# A nanobody against an archaeal RelE/ParE family toxin

The starting design was a 123-residue nanobody directed at an archaeal RelE/ParE family toxin from a type II toxin-antitoxin system.

Target sequence: MNYEVHLSSNAYSFLKRLEKGYRTRIIGKLEMLSREPYMKDVKKIAGRKESLFRVRVGPYRILYEVLEEKKVILVIKIDKRSRVYR

Starting design: QVQLQESGGGLVQAGDSLRLSCAASGRTRNIFFMGWFRQAPGKEREFVAASFGDTSVADSVKGRFTISRNNAKNTVYLQMNSLKPEDTAVYYCVAIYFNQDGPPNWFKLYFYWGQGTQVTVSS

Predicted starting complex, target first:
């Protein structure tokens, strides 16, 4: 069963301005998350909402939340490691 | 919505070449990304190649596979050279677009998949 993937305006805008190589890799990772949102290279964010996670793509991180009841992944932010957490 | 039709798969020997085609029809104006994924028996589906402005290919096929696109026909092609037994898989065309169908300020990501075309490479 696949999860729906939704991007925040911030994540969407960032994805559009990324260079093609990383944009392709991030899209591929989002597709993998839609099938397996808790894959082994995912980390849960401690001290935040219990459903908040991140996954790495090169120098970039995808910060996302899983709404398990609706089978939805909310991609909150995509950015470099130093910027993705604020 | 978008329908995708792959063609060009088949049975070949190691070292041979194949060319896959994928034609998109329907609401093709909103397609952001077209490309190829593949799934070998017992494995997860993996990225192969993509075209959106420029091209990108997976490291495992770099130098052997080339993707090209005919925008007038909404068709992408995968040229597969120097095929190896490990390239055996079902190859899926994918089209991707975003739409604001959900809550305000969120963009739903849609993946449209073809039916797949079998590529088998014997040693």
């Amino acid at each position: 069963m696949n999860y729906e993937v939704h991007l925040s305006s911030n994540a969407y805008s960032f994805l559009k301005r990324l260079e093609k190589g990383y944009r392709t890799r991030i899209i591929g990772k989002l597709e993998m998350l839609s099938r397996e949102p808790y894959m082994k290279d995912v980390k849960k964010i401690a001290g935040r909402k219990e459903s908040l996670f991140r996954v790495r793509v090169g120098p970039y991180r995808i910060l996302y939340e899983v709404l398990e009841e609706k089978k939805v992944i909310l991609v909150i932010k995509i950015d470099k490691r130093s910027r993705v957490y604020r | 919505q978008v329908q995708l039709q792959e063609s060009g798969g088949g049975l070949v020997q190691a070292g041979d070449s194949l060319r896959l085609s994928c034609a998109a029809s329907g609401r093709t104006r909103n397609i952001f990304f077209m490309g190829w994924f593949r799934q070998a028996p017992g494995k997860e589906r993996e990225f192969v190649a993509a075209s959106f402005g420029d091209t990108s290919v997976a490291d495992s096929v770099k130098g052997r596979f080339t993707i090209s696109r005919n925008n007038a026909k909404n068709t992408v092609y995968l040229q597969m050279n120097s095929l190896k037994p490990e390239d055996t898989a079902v190859y899926y065309c994918v089209a991707i677009y975003f739409n604001q169908d959900g809550p305000p300020n969120w963009f739903k990501l849609y993946f449209y998949w073809g039916q797949g075309t079998q590529v088998t490479v014997s040693s």

All structures here were computed rather than measured, so every effect on binding is a prediction. Numbering is sequential along each chain and follows no antibody scheme.

The binder's CDR3 loop lay alongside a target strand, where N105, F107 and L109 made backbone-to-backbone hydrogen bonds with target S9, L7 and V5, respectively. Binder F32, F33, F47 and F52 covered a helical patch formed by target R23, T24 and I27, while binder K108 made a salt bridge with target E4.

## 1. Positions 107 and 108

Per the model, F to Y at position 107 with K to I at position 108 probably did not alter affinity. Tyrosine kept phenylalanine's contacts with target L7, S9 and Y12. Isoleucine still lay against target H6 but gave up the salt bridge to E4, suggesting that this charge pair was dispensable. The starting design was retained.

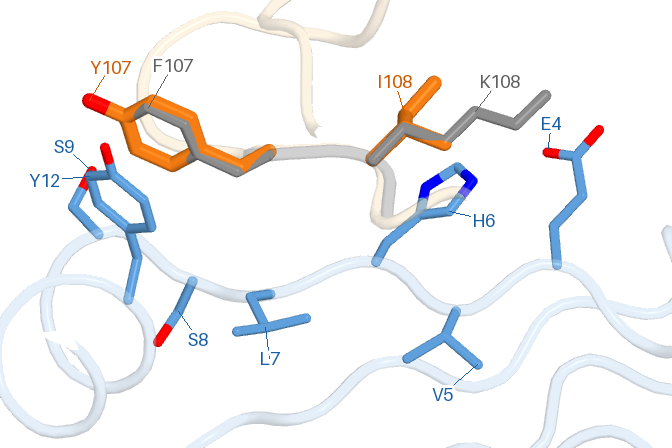
F to Y at 107 and K to I at 108 near target E4, H6 and Y12, with old side chains gray, new ones orange and target residues blue. Throughout, dashed lines are the polar contacts of just the one model drawn; a bond that most other predictions lack is treated as absent in the text.

## 2. Positions 32 and 111

The predicted outcome of F to Y at position 32 and F to W at position 111 was no real change in binding. Binder Y32 left target R23 and I27 for K16, while the larger W111 reached target I27 and L30 as well as E31. Losses and gains may have canceled, and neither substitution was kept.

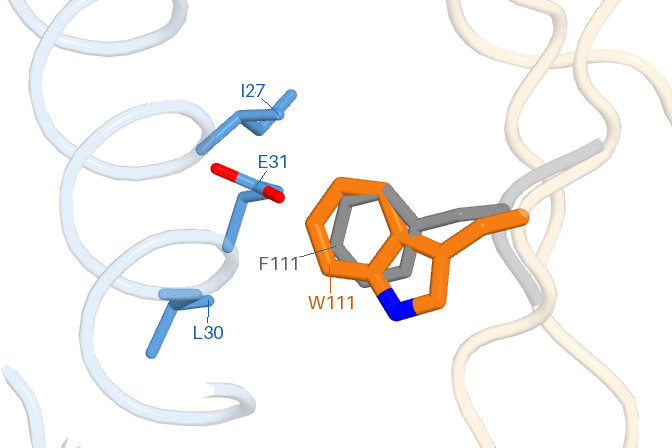
F to W at 111 beside target I27, L30 and E31.

## 3. Positions 56 and 107

For S to V at position 56 with F to Y at position 107, the computed verdict was inconsequential. Packing at binder position 56 moved from target T24 to K20, and tyrosine again reproduced phenylalanine's contacts. Binder E44 lost its salt bridge with target R35 at no evident net cost. The starting design stayed.

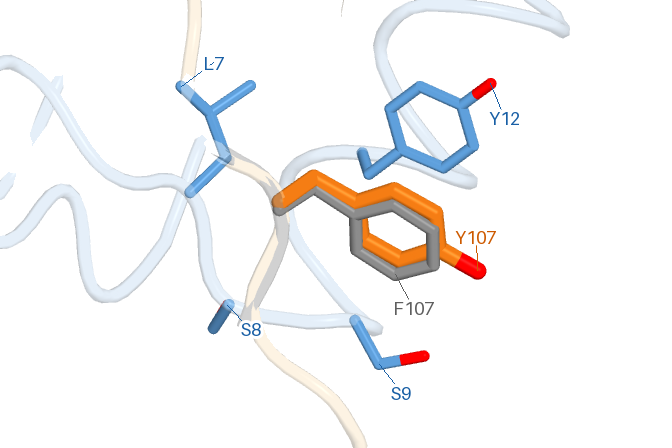
F to Y at 107 beside target L7, S8, S9 and Y12.

## 4. Positions 33 and 106

The binder bearing F to M at position 33 and W to V at position 106 was predicted to engage the target more tightly than the starting design. Flexible M33 touched target T24 as well as I27. Valine only grazed target L7 and S9, where tryptophan had covered H6, L7, S8 and L74. Binder F32 also gained target K16, and binder F111 gained target I27. A closer fit on the helical face may have outweighed the lost packing, though neither substitution was tested alone. This variant became the best design so far.

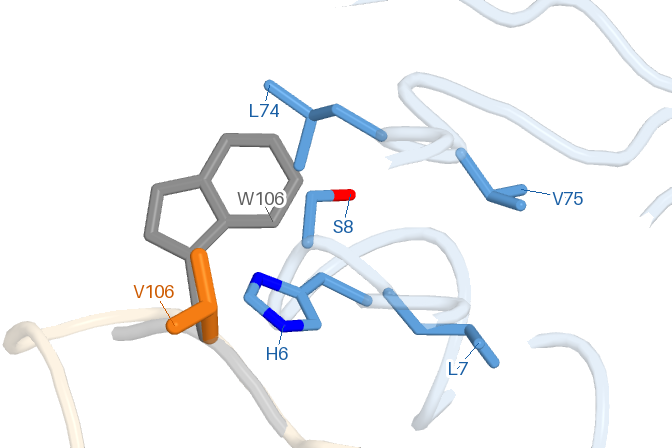
W to V at 106 beside target H6, L7, S8 and L74.

## 5. Positions 105 and 107

With N to D at position 105 and F to Y at position 107, the modeled binder performed like the best design so far. The hydrogen bonds to target S9 and L7 survived, plausibly because they relied on backbone atoms and both side chains kept similar shapes. Neither substitution was carried forward.

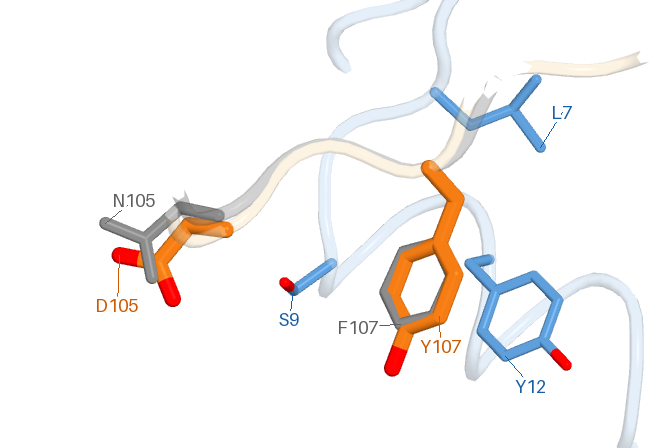
N to D at 105 and F to Y at 107 beside target L7, S9 and Y12.

## 6. Positions 107 and 109

According to the model, F to L at position 107 with L to P at position 109 probably lowered affinity sharply. The binder could no longer be placed reliably, so its new contacts could not be read. Proline lacks a backbone NH and may have disrupted the pairing with target V5, but losing the aromatic ring beside target Y12 could also have mattered. The variant was discarded.

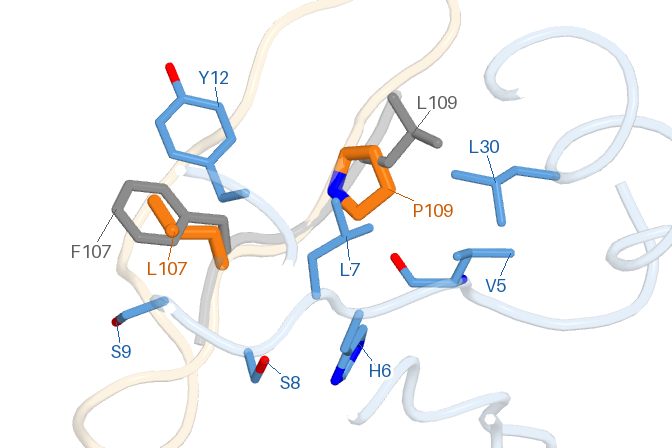
F to L at 107 and L to P at 109, with target V5, L7, Y12 and L30.

## 7. Positions 55 and 96

The expected result of T to Y at position 55 and I to M at position 96 was a loss of binding. Locally, little changed: position 55 still brushed target K20, and position 96 still met target I27. Binder F32, however, lost target K16, R23 and I27, suggesting that the new side chains disturbed a neighboring loop. Neither was kept.

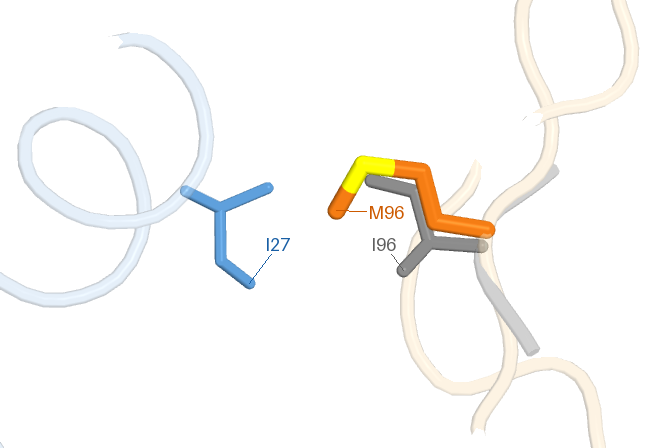
I to M at 96 beside target I27.

## 8. Positions 55, 56, 107 and 109

This variant combined T to G at position 55, S to V at position 56, F to Y at position 107 and L to M at position 109, and the model judged it beneficial. Binder G55 made a backbone hydrogen bond to target K20, and V56 rested against the same lysine. Methionine kept leucine's contacts with target V5 and L30 and added L7 and I27. Binder F52 gained target T24 and I27, although binder F111 lost the latter.

The substitutions at 56 and 107 had been neutral together in variant 3, which points tentatively to glycine's backbone freedom or methionine's reach. All four were carried forward.

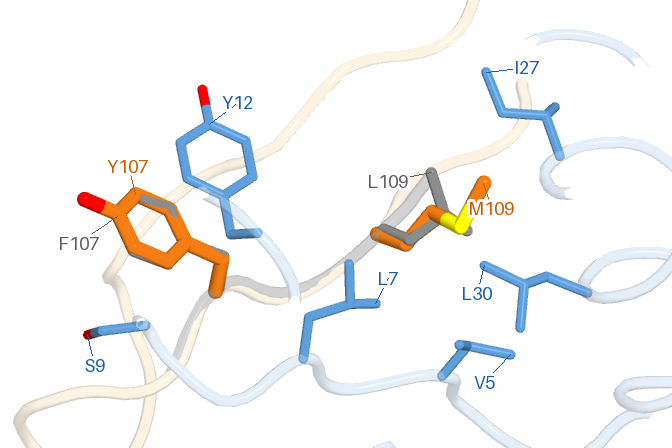
F to Y at 107 and L to M at 109 beside target V5, L7, Y12, I27 and L30.

## 9. Positions 52, 56, 108 and 109

A binder carrying F to S at position 52, V to N at position 56, K to Y at position 108 and M to E at position 109 was predicted to bind less tightly than the best design so far. Binder S52 traded broad packing for a hydrogen bond to target R23, and N56 bonded to the backbone of target G21. Binder Y108 lost the salt bridge, while E109 kept only target V5. The new polar bonds apparently did not repay the lost packing and a charge placed among nonpolar residues. The variant was dropped.

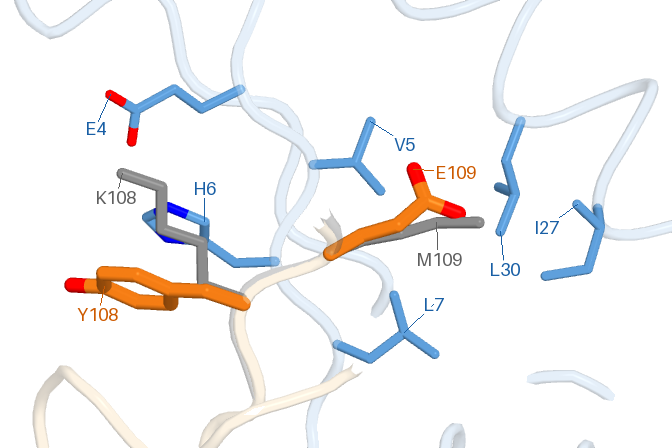
K to Y at 108 and M to E at 109 beside target E4, V5, H6, L7, I27 and L30.

## 10. Positions 107 and 108

Given Y to W at position 107 and K to A at position 108, the binder roughly matched the best design so far in the model. Tryptophan lost its packing against target S9 but kept Y12 and the backbone bond to L7. Alanine made only faint contact, again suggesting that the salt bridge to target E4 mattered little. Neither was adopted.

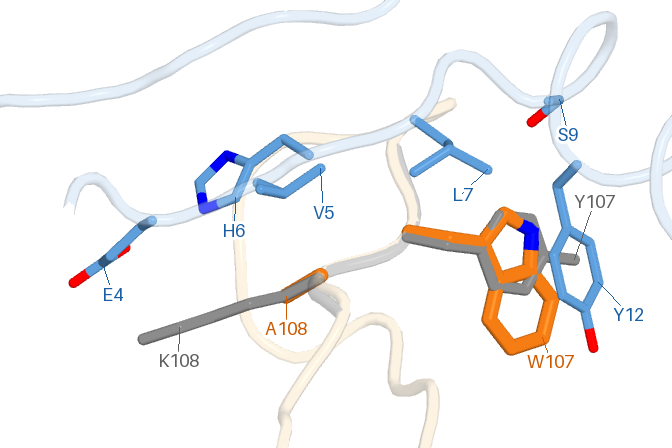
Y to W at 107 and K to A at 108 beside target E4, H6, L7 and Y12.

## 11. Positions 54 and 107

Per the model, D to Y at position 54 with Y to P at position 107 probably reduced affinity greatly. Binder Y54 replaced a salt bridge to target K20 with a hydrogen bond. Proline kept the backbone bond to target L7 and touched Y12, but no longer S9. Binder G55 and N105 each lost a hydrogen bond, so the disturbance appeared to spread through both loops. The variant was set aside.

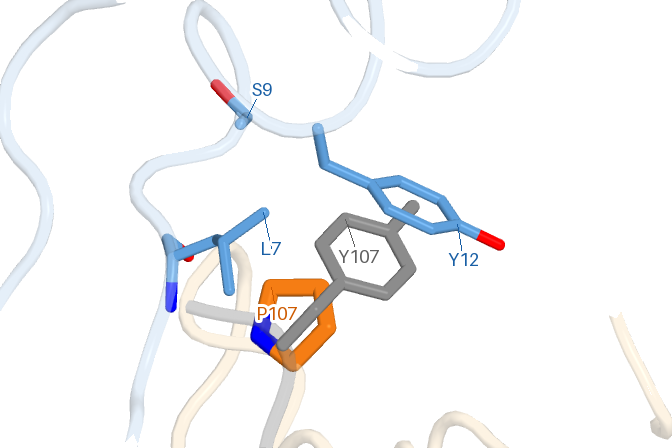
Y to P at 107 beside target L7, S9 and Y12.

## 12. Positions 52 and 107

The computed outcome of F to L at position 52 and Y to E at position 107 was weaker binding. Leucine touched only target R23, where phenylalanine had also covered K20, T24 and I27. Glutamate kept the backbone bond but lost packing against target S9, and binder G55 lost its bond to target K20. Either missing ring could have contributed, and both rings were retained.

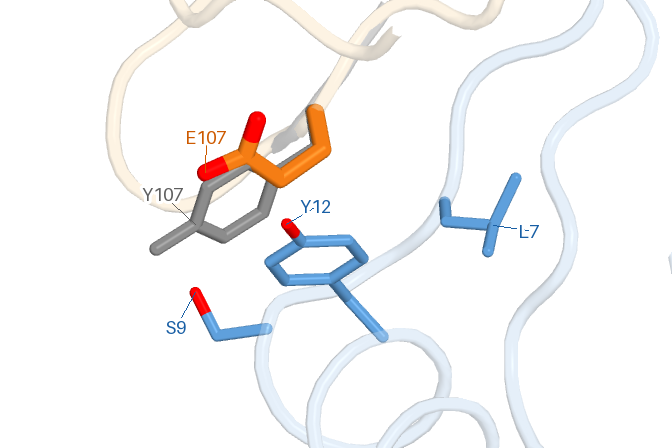
Y to E at 107 beside target L7, S9 and Y12.

## 13. Positions 57 and 103

For V to Y at position 57 with P to R at position 103, the predicted verdict was beneficial. Arginine's long side chain offered reach, and R103 hydrogen-bonded to target H6 where proline had made no lasting contact. Position 57 had no consistent target contact before or after, and binder F52 and D54 lost some packing. The new bond is a plausible cause, though it was not isolated. Both substitutions entered the best design so far.

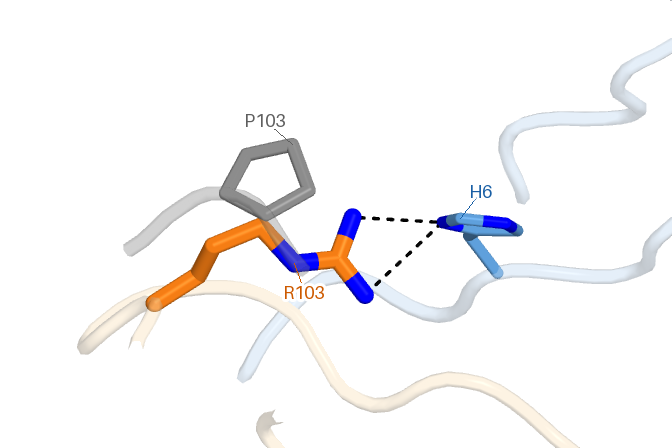
P to R at 103 beside target H6.

## 14. Positions 53 and 105

The binder bearing G to I at position 53 and N to P at position 105 was expected to hold the target far less tightly than the best design so far. Proline kept one hydrogen bond to target S9 but lost the backbone-to-backbone pairing, and binder R103 let go of target H6. Like glycine, I53 made no lasting target contact, yet its neighbor F52 lost target K20 and I27. Both substitutions restrict the backbone and may have distorted their loops. Neither was kept.

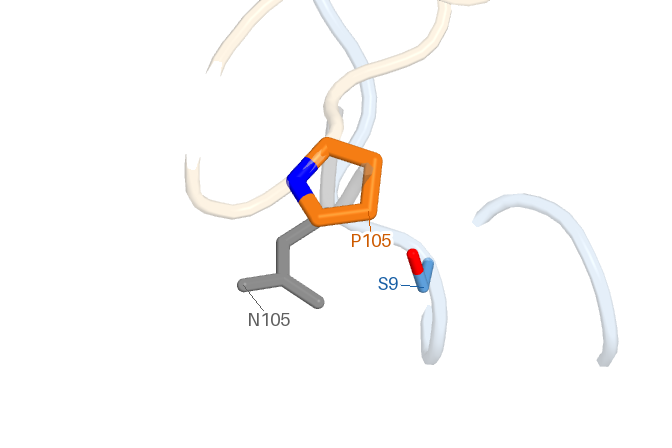
N to P at 105 beside target S9.

## 15. Positions 52 and 109

With F to E at position 52 and M to P at position 109, the modeled binder fell far short of the best design so far. Glutamate gained a salt bridge to target R23 and a hydrogen bond to T24 but lost I27. Proline lost the backbone bond to target V5 and the packing against I27 and L30. Broken strand pairing would fit both this result and variant 6, although proline was never introduced alone. The variant was discarded.

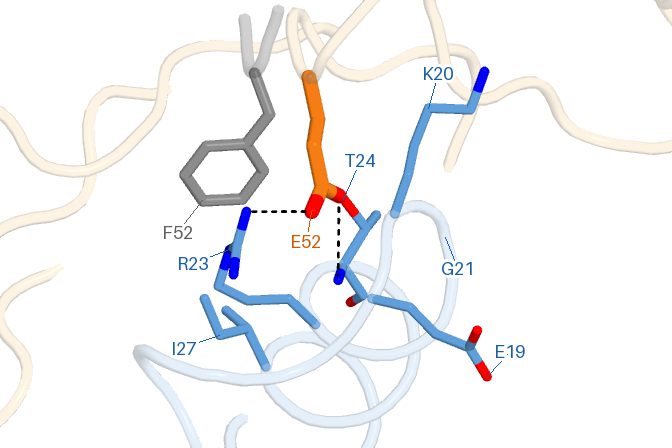
F to E at 52 beside target K20, R23, T24 and I27.

## 16. Positions 97 and 109

In the model, Y to L at position 97 with M to I at position 109 probably left affinity unchanged. Position 97 made no persistent target contact in either form. Isoleucine kept the backbone bond and the packing against target V5 and L7 while losing I27 and L30, suggesting that methionine's full reach was not essential. Neither substitution was adopted.

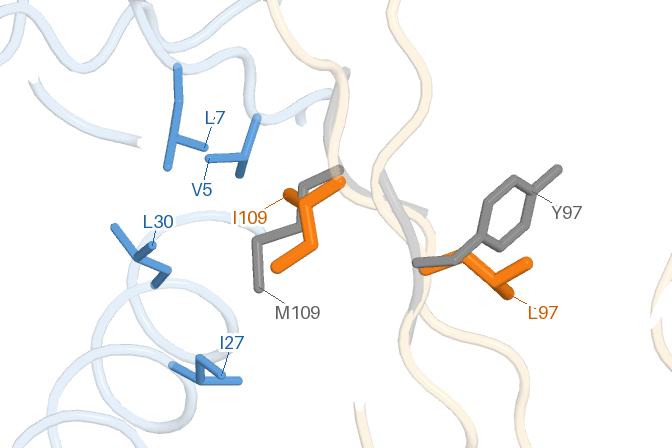
Y to L at 97 and M to I at 109, with target V5, L7, I27 and L30.

## The final design

Variant 13 was the overall best, with a confidently modeled interface and far better predicted binding than the start. It carried M33, G55, V56, Y57, R103, V106, Y107 and M109.

Final design: QVQLQESGGGLVQAGDSLRLSCAASGRTRNIFMMGWFRQAPGKEREFVAASFGDGVYADSVKGRFTISRNNAKNTVYLQMNSLKPEDTAVYYCVAIYFNQDGRPNVYKMYFYWGQGTQVTVSS

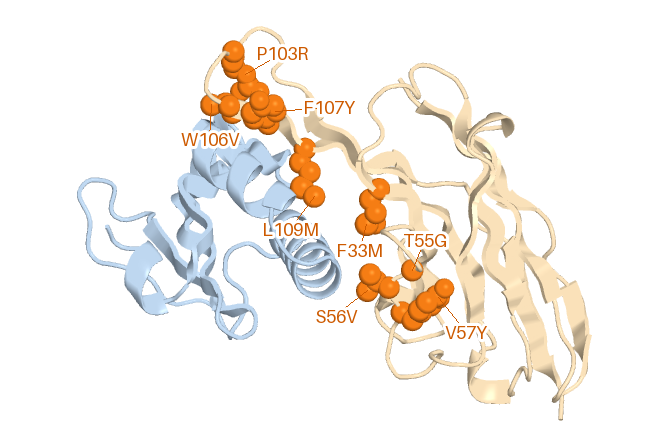
The whole final complex, with the target pale blue, the binder pale orange and side chains that differ from the start as orange spheres.

## What this target wants from a binder

The predictions favored a CDR3 backbone paired through positions 105, 107 and 109 with target S9, L7 and V5. Binder position 105 accepted N or D, position 107 suited an aromatic ring (F, Y or W) against target Y12, and position 109 suited a nonpolar chain (L, M or I). Binder F98 added packing against target L7, Y12 and L15.

On the helical face, the predictions favored nonpolar cover around target R23 and I27, supplied by binder F32, M33 and F52. Binder M33, G55, R103 and V106 each arrived in an improved variant, but always with other substitutions. Position 108 tolerated losing its salt bridge.

The models argued against proline at binder positions 105, 107 and 109, since every large predicted loss included one. Variants that replaced F52 or put glutamate at 107 or 109 also fared worse, even when they formed new polar bonds.